Student: I'd like to start from the target's surface and what covers it. The target is a MarR family transcriptional regulator from Alistipes, and the binder is an antibody Fv with two chains, VH and VL. These are the sequences, with each chain numbered straight through from its first residue.
Target: MILKPLHIRFLAAMQNIVEDKKARRVVPSAALSMELVHFLKLSRAEVERIGAELATAGEISTGDTINQKYYKPSNE
Starting design: VH: EVKLEESGGGLVQPGGSMKLSCVASGITFRRYIWSWVRQSPEKGLEWVAEIQGSSKVIATHYAASVKGRFTISRDDSKSSVYLQMNNLRPEDTGIYYCTTIIDPMKYKSYWGQGTSLTVSS VL: DIVLTQSPASLAVSLGQRATISCRASESVKRDDFNFLNWFQQRPGQPPKLLIYAASNLASGVPARFSGSGSGTDFSLNIHPMEEDDTAMYFCQQEHNGKYTFGGGTKLEIK

Predicted starting complex, target first:
Amino acid sequence: MILKPLHIRFLAAMQNIVEDKKARRVVPSAALSMELVHFLKLSRAEVERIGAELATAGEISTGDTINQKYYKPSNE
Amino acid sequence: EVKLEESGGGLVQPGGSMKLSCVASGITFRRYIWSWVRQSPEKGLEWVAEIQGSSKVIATHYAASVKGRFTISRDDSKSSVYLQMNNLRPEDTGIYYCTTIIDPMKYKSYWGQGTSLTVSS
Amino acid sequence: DIVLTQSPASLAVSLGQRATISCRASESVKRDDFNFLNWFQQRPGQPPKLLIYAASNLASGVPARFSGSGSGTDFSLNIHPMEEDDTAMYFCQQEHNGKYTFGGGTKLEIK
């Protein structure tokens, strides 16, 4: 897919969060919906819509926790 | 101690170019979003540009007043952020701060002392 | 862009009294239950310093005599009791769609 500016912002934010968690040895090293809400200053619905678009396109992996979705690079 | 040190300001003619640099120490540079914010008596504080992301994905944003003329960049190995300014106008005059503004996850806000730019004939 | 309008532009307050500074946003800065509006202090000759984030949360090391309130489009910074070190410019700030704006500033002085 062709990435729009908002997709690029999402990916950059997700990478910052994931790399920070890896450096602190936090497992799982995935970005949570609410972390992206605060990082991007978007509603949760907007964050999860963008994440679903990127996951459908194969750009990222997504899944569920008890309370929210998580996002990480596809090969992890 | 966190220290941000801007450099590269000075006097330049309208239409000219200038490159600002900012070196960070005492901080894990790659874990922050970096911005340039300028200040003048006429316009107060005005955000100019930000650079966000990691070595794999970089996102940049610009104020409308500078888009197409200014380019923000970073070098993680030198803990440095840069602002290339082209086609300068008198209204670009001000003190330029290198800053995190506010980190949304850590709520850390770091600012340099600023470097002065004057665009005048 | 979201315009932030501060009032008053200038304020003189006696030591120990209350100072109140207002910020109005041209569009809501509320997202779900969060208000993405911050306050900065700038003392003479210094860069800005974060005071309040997300409308009402004190930044690290900021004394409790500073407080923030409001929601949506209308916000206030409150300083009580006023101290000599509080003589400064105060700015509200927000970020929306990757763009940042600051209020025009309020100059606060001891009366």
């Amino acid at each position: 897919m062709i990435l729009k500016p908002l997709h690029i912002r999402f990916l950059a934010a997700m990478q910052n969060i994931v790399e920070d968690k890896k450096a602190r040895r936090v497992v799982p090293s995935a970005a949570l919906s609410m972390e992206l809400v605060h990082f991007l200053k978007l509603s949760r619905a907007e964050v999860e819509r963008i994440g679903a678009e990127l996951a459908t396109a194969g750009e990222i992996s997504t899944g569920d926790t008890i309370n929210q979705k998580y996002y990480k690079p596809s090969n992890e | 101690e966190v220290k941000l040190e801007e450099s590269g300001g000075g006097l330049v003619q309208p239409g000219g170019s200038m490159k600002l640099s900012c070196v960070a120490s005492g901080i894990t540079f790659r874990r922050y979003i970096w911005s340039w914010v300028r200040q003048s008596p006429e316009k107060g504080l005005e955000w100019v540009a930000e650079i966000q992301g990691s070595s794999k994905v970089i996102a940049t944003h610009y104020a409308a007043s500078v888009k197409g003329r200014f380019t923000i960049s970073r070098d993680d190995s030198k803990s440095s952020v840069y602002l290339q300014m082209n086609n300068l106008r008198p209204e670009d005059t001000g003190i330029y701060y290198c800053t995190t503004i506010i980190d949304p996850m850590k709520y850390k806000s770091y600012w340099g002392q600023g470097t002065s730019l004057t665009v005048s004939s | 862009d979201i315009v932030l309008t501060q009032s008053p532009a200038s304020l003189a307050v006696s030591l120990g009294q209350r100072a109140t500074i207002s910020c109005r946003a041209s569009e809501s800065v509320k997202r779900d239950d969060f208000n993405f509006l911050n306050w900065f202090q700038q003392r003479p000759g210094q860069p800005p310093k974060l005071l309040i984030y997300a409308a009402s949360n004190l930044a690290s090391g900021v004394p409790a005599r500073f407080s923030g309130s409001g929601s949506g489009t209308d916000f206030s910074l409150n300083i009580h009791p006023m101290e000599e070190d509080d003589t400064a410019m105060y700015f509200c700030q927000q970020e929306h769609n990757g763009k940042y704006t600051f209020g025009g500033g309020t100059k606060l002085e001891i009366k």
Which part of the target does the binder cover?

Tutor: It covers a mostly helical face. One stretch runs from P5 to A23 and mixes greasy residues (L6, I8, L11, A12, I17) with charged ones (R9, E19, D20). The other runs from M34 to R44, where V37, H38 and F39 lead into a loop with K41, L42 and S43. Every effect we discuss comes from how a structure prediction model rates the interface; the structures are computed too, and nothing here has been measured.

In the starting model, VH lies over the first stretch and F39. Its R31 forms a salt bridge with target D20, while I33, P104 and M105 pack against F39. VL handles the loop: F34 sits on M34, V37 and H38, F36 lies against K41, and E95 forms a salt bridge with K41.

Student: Trial 1 makes VL F36K, in CDR-L1. What happens?

Tutor: Computed binding goes down by a large margin, so the starting design remains the working design. F36 had been resting on target K41. With lysine there, the model no longer settles on a trustworthy placement, so new contacts can't be read. A likely reason is that a positive charge replaces an aromatic ring beside a residue that is already positive.

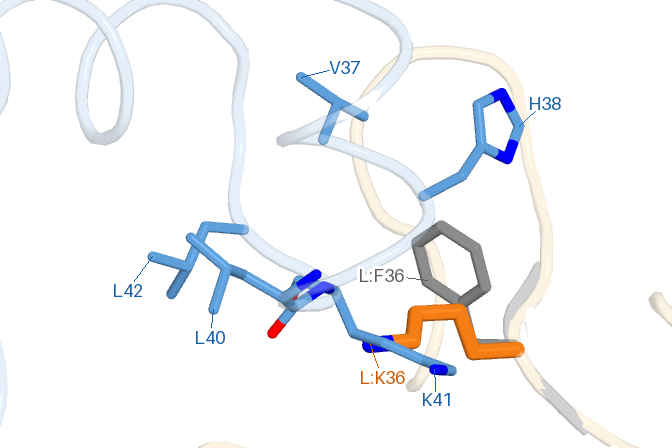
VL F36K (old side chain gray, new one orange), modelled onto the earlier design's pose, with target residues V37, H38, L40, K41 and L42 in blue. Only one of the repeated predictions is pictured each time, with dashes for its possible hydrogen bonds; the text counts only contacts that most of the models share.

Student: Trial 2 joins two mutations, VH S54R in CDR-H2 and VL F36L in CDR-L1. How does the pair do?

Tutor: The pair is predicted to be strongly harmful, and it is not carried forward. S54 had a hydrogen bond to target E19, and F36 had its packing on K41. Neither new residue gets a reliable placement. Leucine is greasy but has no aromatic ring, which may matter next to K41. Still, the two changes came together, so this trial can't assign the blame.

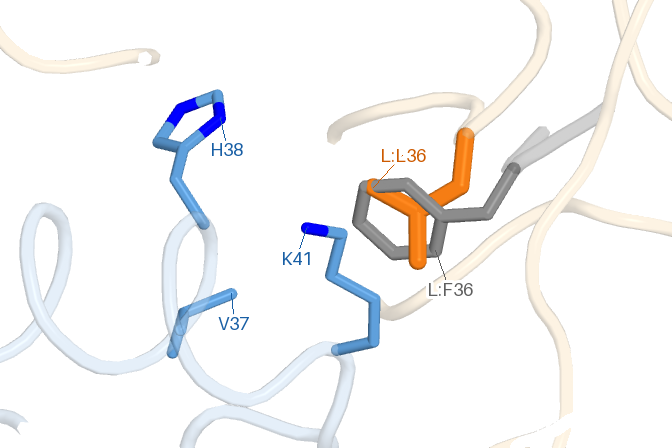
VL F36L, with target residues V37, H38 and K41.

Student: In trial 3, VL F36L comes with VH Y107F, in CDR-H3. What is the prediction?

Tutor: The predicted effect is strongly negative, and the working design stays as it was. Y107 made only marginal contact with target H38, and phenylalanine differs from it just by lacking the hydroxyl. The loss of the ring at VL 36 therefore looks like the larger disturbance. That is an inference, since the model again gives no dependable pose and the mutations aren't separated.

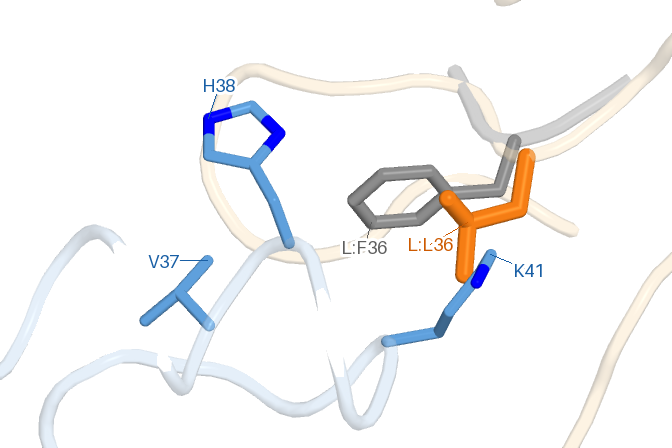
VL F36L, modelled onto the earlier design's pose, with target residues V37, H38 and K41.

Student: Trial 4 is a single mutation, VH Y32G in CDR-H1. Does it matter?

Tutor: It does: computed binding goes up, and Y32G enters the working design. Y32 had no lasting contact with the target, and G32 only grazes N16. Next door, R31 now also packs on target E19 and no longer sits near the like-charged R24. Perhaps the small glycine lets the loop settle better, but the contacts only hint at that.

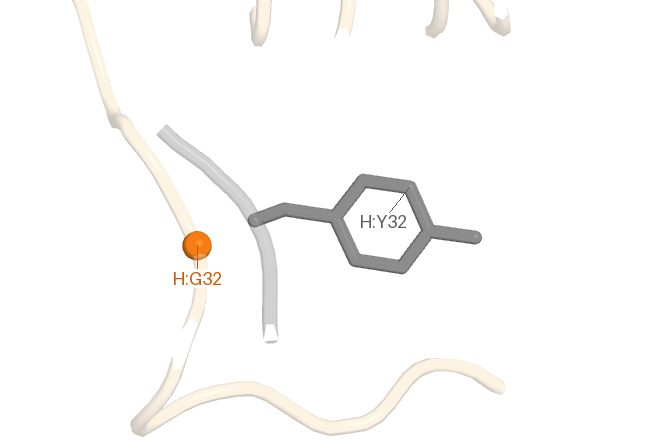
VH Y32G, with no target residue close enough to be drawn.

Student: Trial 5 puts an acid in CDR-L3, VL G98E. What does the model say?

Tutor: It is expected to reduce affinity greatly, so the mutation is dropped. The surprise is that the contacts look richer: G98 hardly reached target R9, whereas E98 packs on it and forms a salt bridge. One possible reading is that this tight spot suits a residue without a side chain, and that the new salt bridge doesn't repay the disturbance.

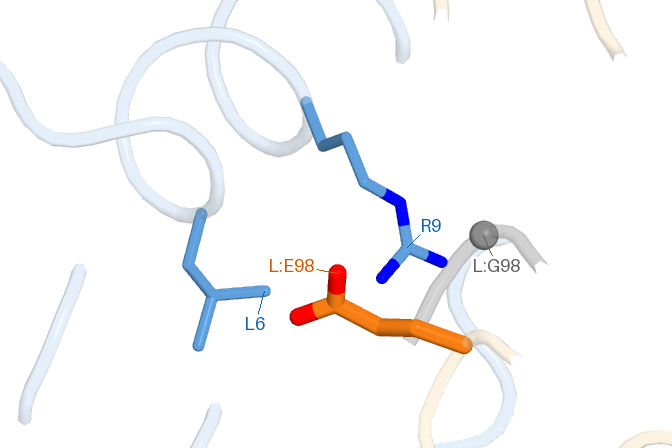
VL G98E, with target residues L6 and R9.

Student: Trial 6 returns to CDR-L1 with VL F36I. How does isoleucine fare?

Tutor: Computed binding drops sharply, and the working design keeps F36. There the phenylalanine packs on both H38 and K41 of the target, while I36 yields no dependable pose. Isoleucine is just as water-shy, so greasiness alone doesn't seem to be enough. The flat aromatic ring is probably what counts.

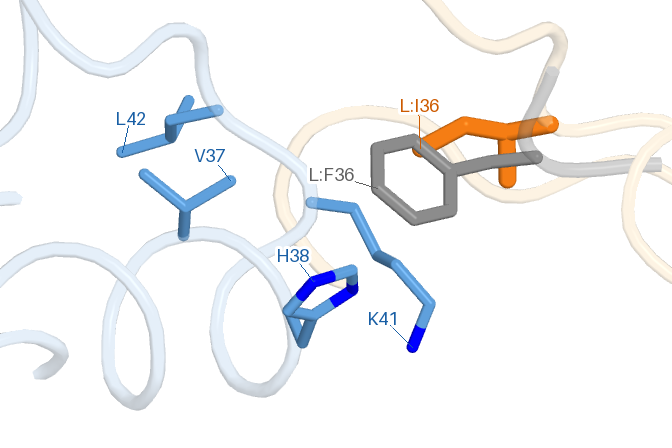
VL F36I, with target residues V37, H38, K41 and L42.

Student: Trial 7 changes an arginine in each chain: VH R31Y in CDR-H1 and VL R31E in CDR-L1. What is the result?

Tutor: The pair is predicted to be harmful, though less drastically than the changes at VL F36, and it is rejected. VH Y31 keeps its backbone hydrogen bond to N16 and its packing on E19 and D20, and it adds A23. It can't keep the salt bridge with D20, because tyrosine carries no positive charge. VL E31 moves from L42 to S43. Losing the salt bridge is a plausible cause, but the VL change could share the blame.

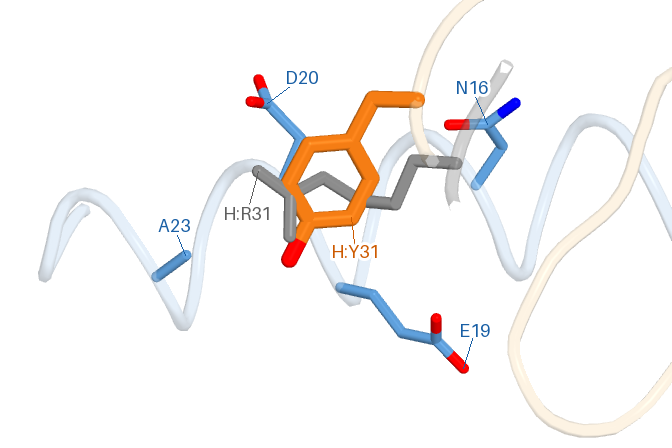
VH R31Y, with target residues N16, E19, D20 and A23.

Student: Trial 8 tests VL F36L with nothing else changed. Where does it land?

Tutor: Far below the working design in predicted affinity, so F36 stays. The packing on H38 and K41 gives way to a pose the model can't pin down. This isolates the leucine, which is enough by itself to bring a large loss. It could therefore account for trials 2 and 3, although S54R and Y107F remain unjudged. Again, a greasy side chain without the ring appears to be a poor substitute.

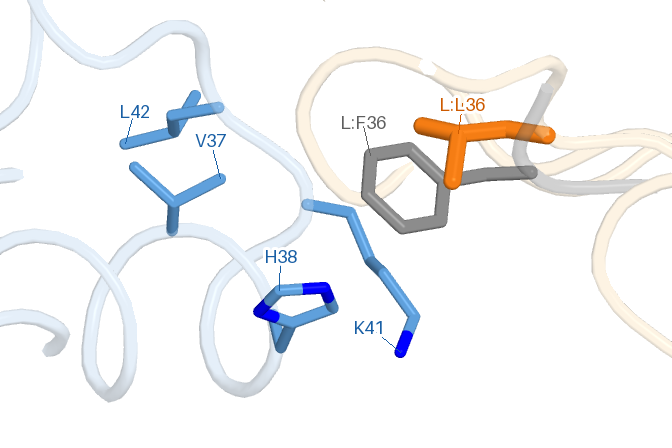
VL F36L, with target residues V37, H38, K41 and L42.

Student: Trial 9 places two aspartates in VL, F36D in CDR-L1 and G98D in CDR-L3. Do they help?

Tutor: No, the predicted effect is negative and large, and neither is kept. On paper the charges match: D36 forms a salt bridge with target K41, and D98 forms one with R9. But E95 loses its own salt bridge with K41, and F34 loses its packing on M34. The new acid may simply be competing with E95 for the same lysine. The mutations arrive together, so their shares are unknown.

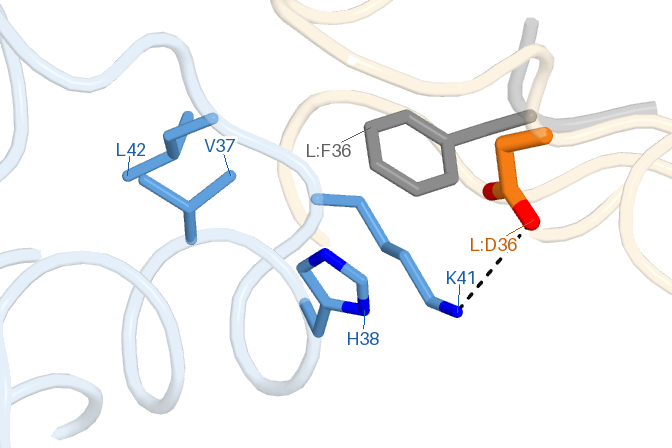
VL F36D, with target residues V37, H38, K41 and L42.

Student: Trial 10 is a gentle swap, VH R31K in CDR-H1. Is it noticed?

Tutor: Barely; it is predicted to be harmless, with computed binding about level. Without a gain, the working design keeps R31. K31 holds the salt bridge and packing with target D20, but gives up the contacts with N16 and E19. Keeping the positive charge probably explains why so little changes.

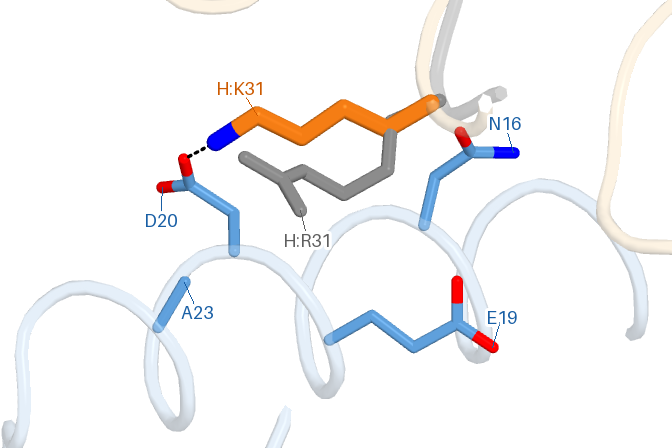
VH R31K, with target residues N16, E19, D20 and A23.

Student: Trial 11 is VH M105T, in CDR-H3. What follows?

Tutor: It is expected to reduce affinity, so M105 stays. The methionine packs on target I17 and F39, while T105 reaches only F39. Threonine is shorter and more polar, which likely suits this greasy patch less well.

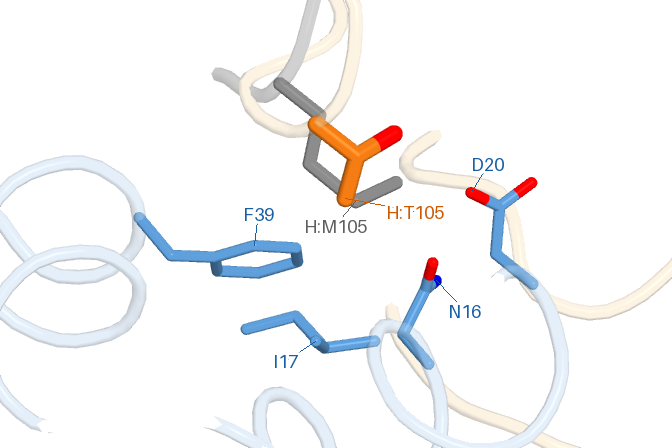
VH M105T, with target residues N16, I17, D20 and F39.

Student: Trial 12 combines VH I58V in CDR-H2 with VH Y107E in CDR-H3. What is predicted?

Tutor: A large loss of binding, and both mutations are set aside. I58 only brushed target I8, while Y107 had a hydrogen bond to H38. Neither replacement gets a reliable pose. Going from tyrosine to a charged glutamate is the more drastic step, so it is the likelier culprit, but nothing here separates the two.

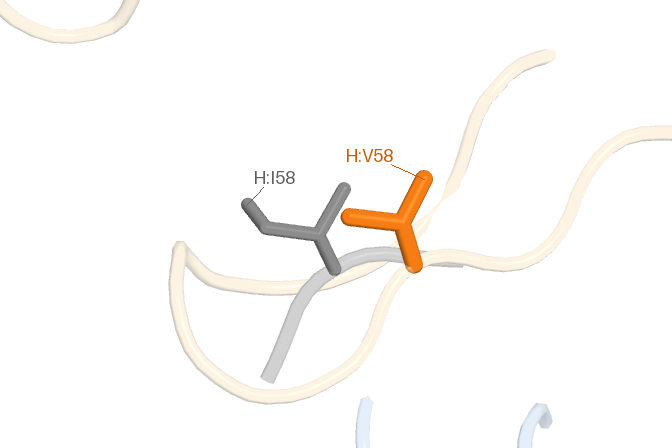
VH I58V, with no target residue close enough to be drawn.

Student: Trial 13 changes CDR-H2 with VH Q52I. Up or down?

Tutor: Up: the mutation is expected to enhance affinity, and it joins Y32G in the working design. Q52 was packing on target A12; I52 packs on both A12 and F39. A greasy side chain probably suits these greasy neighbours better than a polar one. Other contacts shift too: VH A59 gains I8, while VL F36 loses H38 but keeps K41.

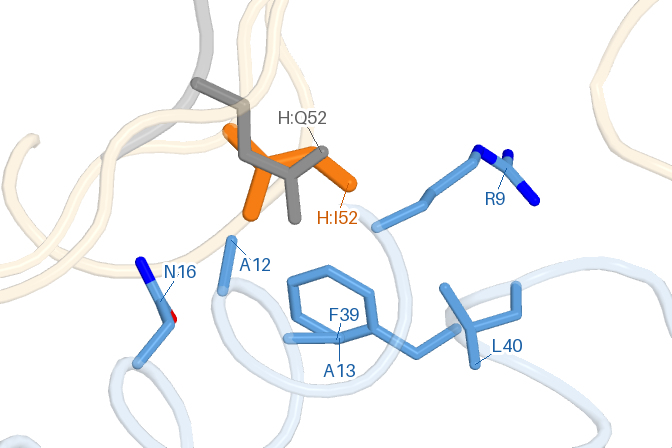
VH Q52I, with target residues R9, A12, A13, N16, F39 and L40.

Student: Trial 14 tries a basic residue in CDR-L3, VL G98K. How does it do?

Tutor: Computed binding goes down, though not as steeply as with glutamate there, and G98 is retained. K98 actually touches more of the target, packing on R9, L40 and K41 and bonding to the backbone of F39. Since acid and base both do worse than glycine, the trouble may be having a side chain here at all.

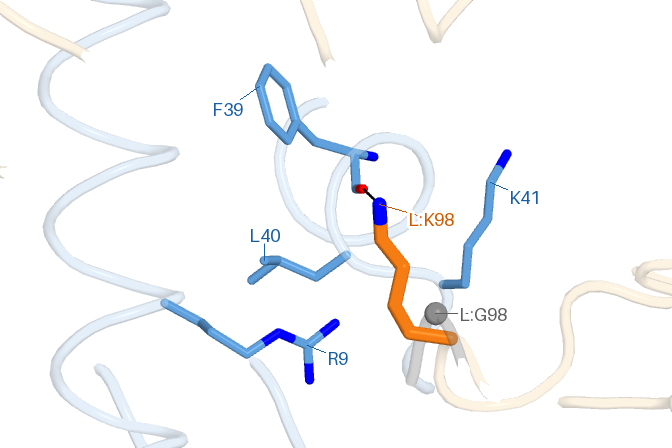
VL G98K, with target residues R9, F39, L40 and K41.

Student: Trial 15 pairs VH F29S in CDR-H1 with VH G53Q in CDR-H2. What does the model make of it?

Tutor: The predicted effect is positive, and both mutations are carried forward. The contacts don't really explain why. Residue 29 has no lasting target contact before or after, and residue 53 keeps the same backbone hydrogen bond to N16. Nearby, VH R31 gains packing on N16 and E19 but loses its salt bridge with D20, and M105 regains I17 while losing H38. The credit can't be divided between the two.

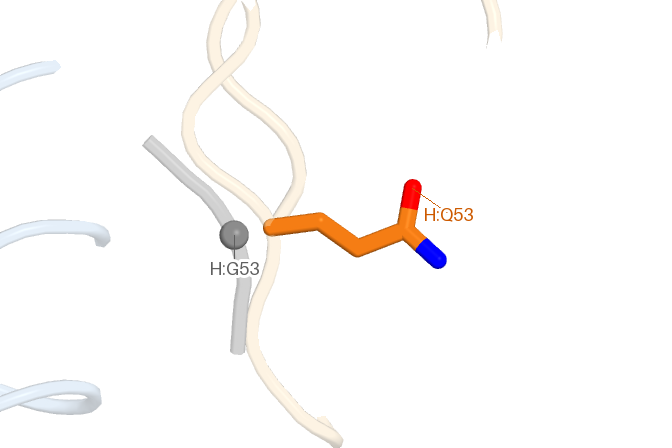
VH G53Q, with no target residue close enough to be drawn.

Student: So which design comes out best overall?

Tutor: The one we have just reached, with VH F29S/Y32G/Q52I/G53Q and an unchanged VL. Its predicted binding is far better than the start's, and the model is confident of the interface. Whether it really binds is unknown.
Best design: VH: EVKLEESGGGLVQPGGSMKLSCVASGITSRRGIWSWVRQSPEKGLEWVAEIIQSSKVIATHYAASVKGRFTISRDDSKSSVYLQMNNLRPEDTGIYYCTTIIDPMKYKSYWGQGTSLTVSS VL: DIVLTQSPASLAVSLGQRATISCRASESVKRDDFNFLNWFQQRPGQPPKLLIYAASNLASGVPARFSGSGSGTDFSLNIHPMEEDDTAMYFCQQEHNGKYTFGGGTKLEIK

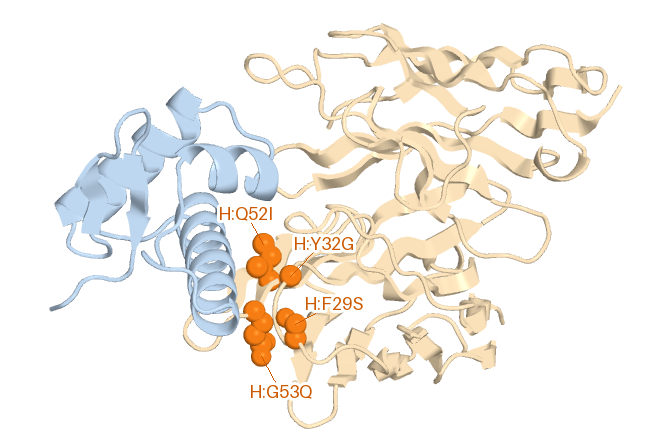
The whole final complex, target pale blue and binder pale orange, with the side chains that differ from the start as orange spheres.

Student: What, then, does this target want from a binder?

Tutor: The predictions favor greasy side chains over the target's greasy patch. VH I52 sits on A12 and F39, I33 and P104 on F39, and M105 on I17 and F39; shortening M105 to threonine costs predicted binding.

They favor an aromatic ring at VL 36 against K41. Lysine, leucine and isoleucine each fail there alone, and aspartate fails alongside G98D. VL F34, on M34, V37 and H38, was never varied.

Charge helps where it fits. VH 31 faces E19 and D20, and arginine and lysine do about equally well; tyrosine did worse, but only together with a VL change. In the final model, acids at VH E50 and VL E95 pair with R9 and K41.

Small residues matter too. Glycine is favored at VH 32 over tyrosine, and at VL 98 over glutamate and lysine, with aspartate tested only in a losing pair.

What to avoid, then, is trading away the ring at VL 36, filling the glycine position at VL 98, or trusting a new salt bridge to make up for either. Keep doubts about F29S and G53Q, which helped only as a pair, and about S54R, Y107F, I58V and Y107E, which were never tested alone.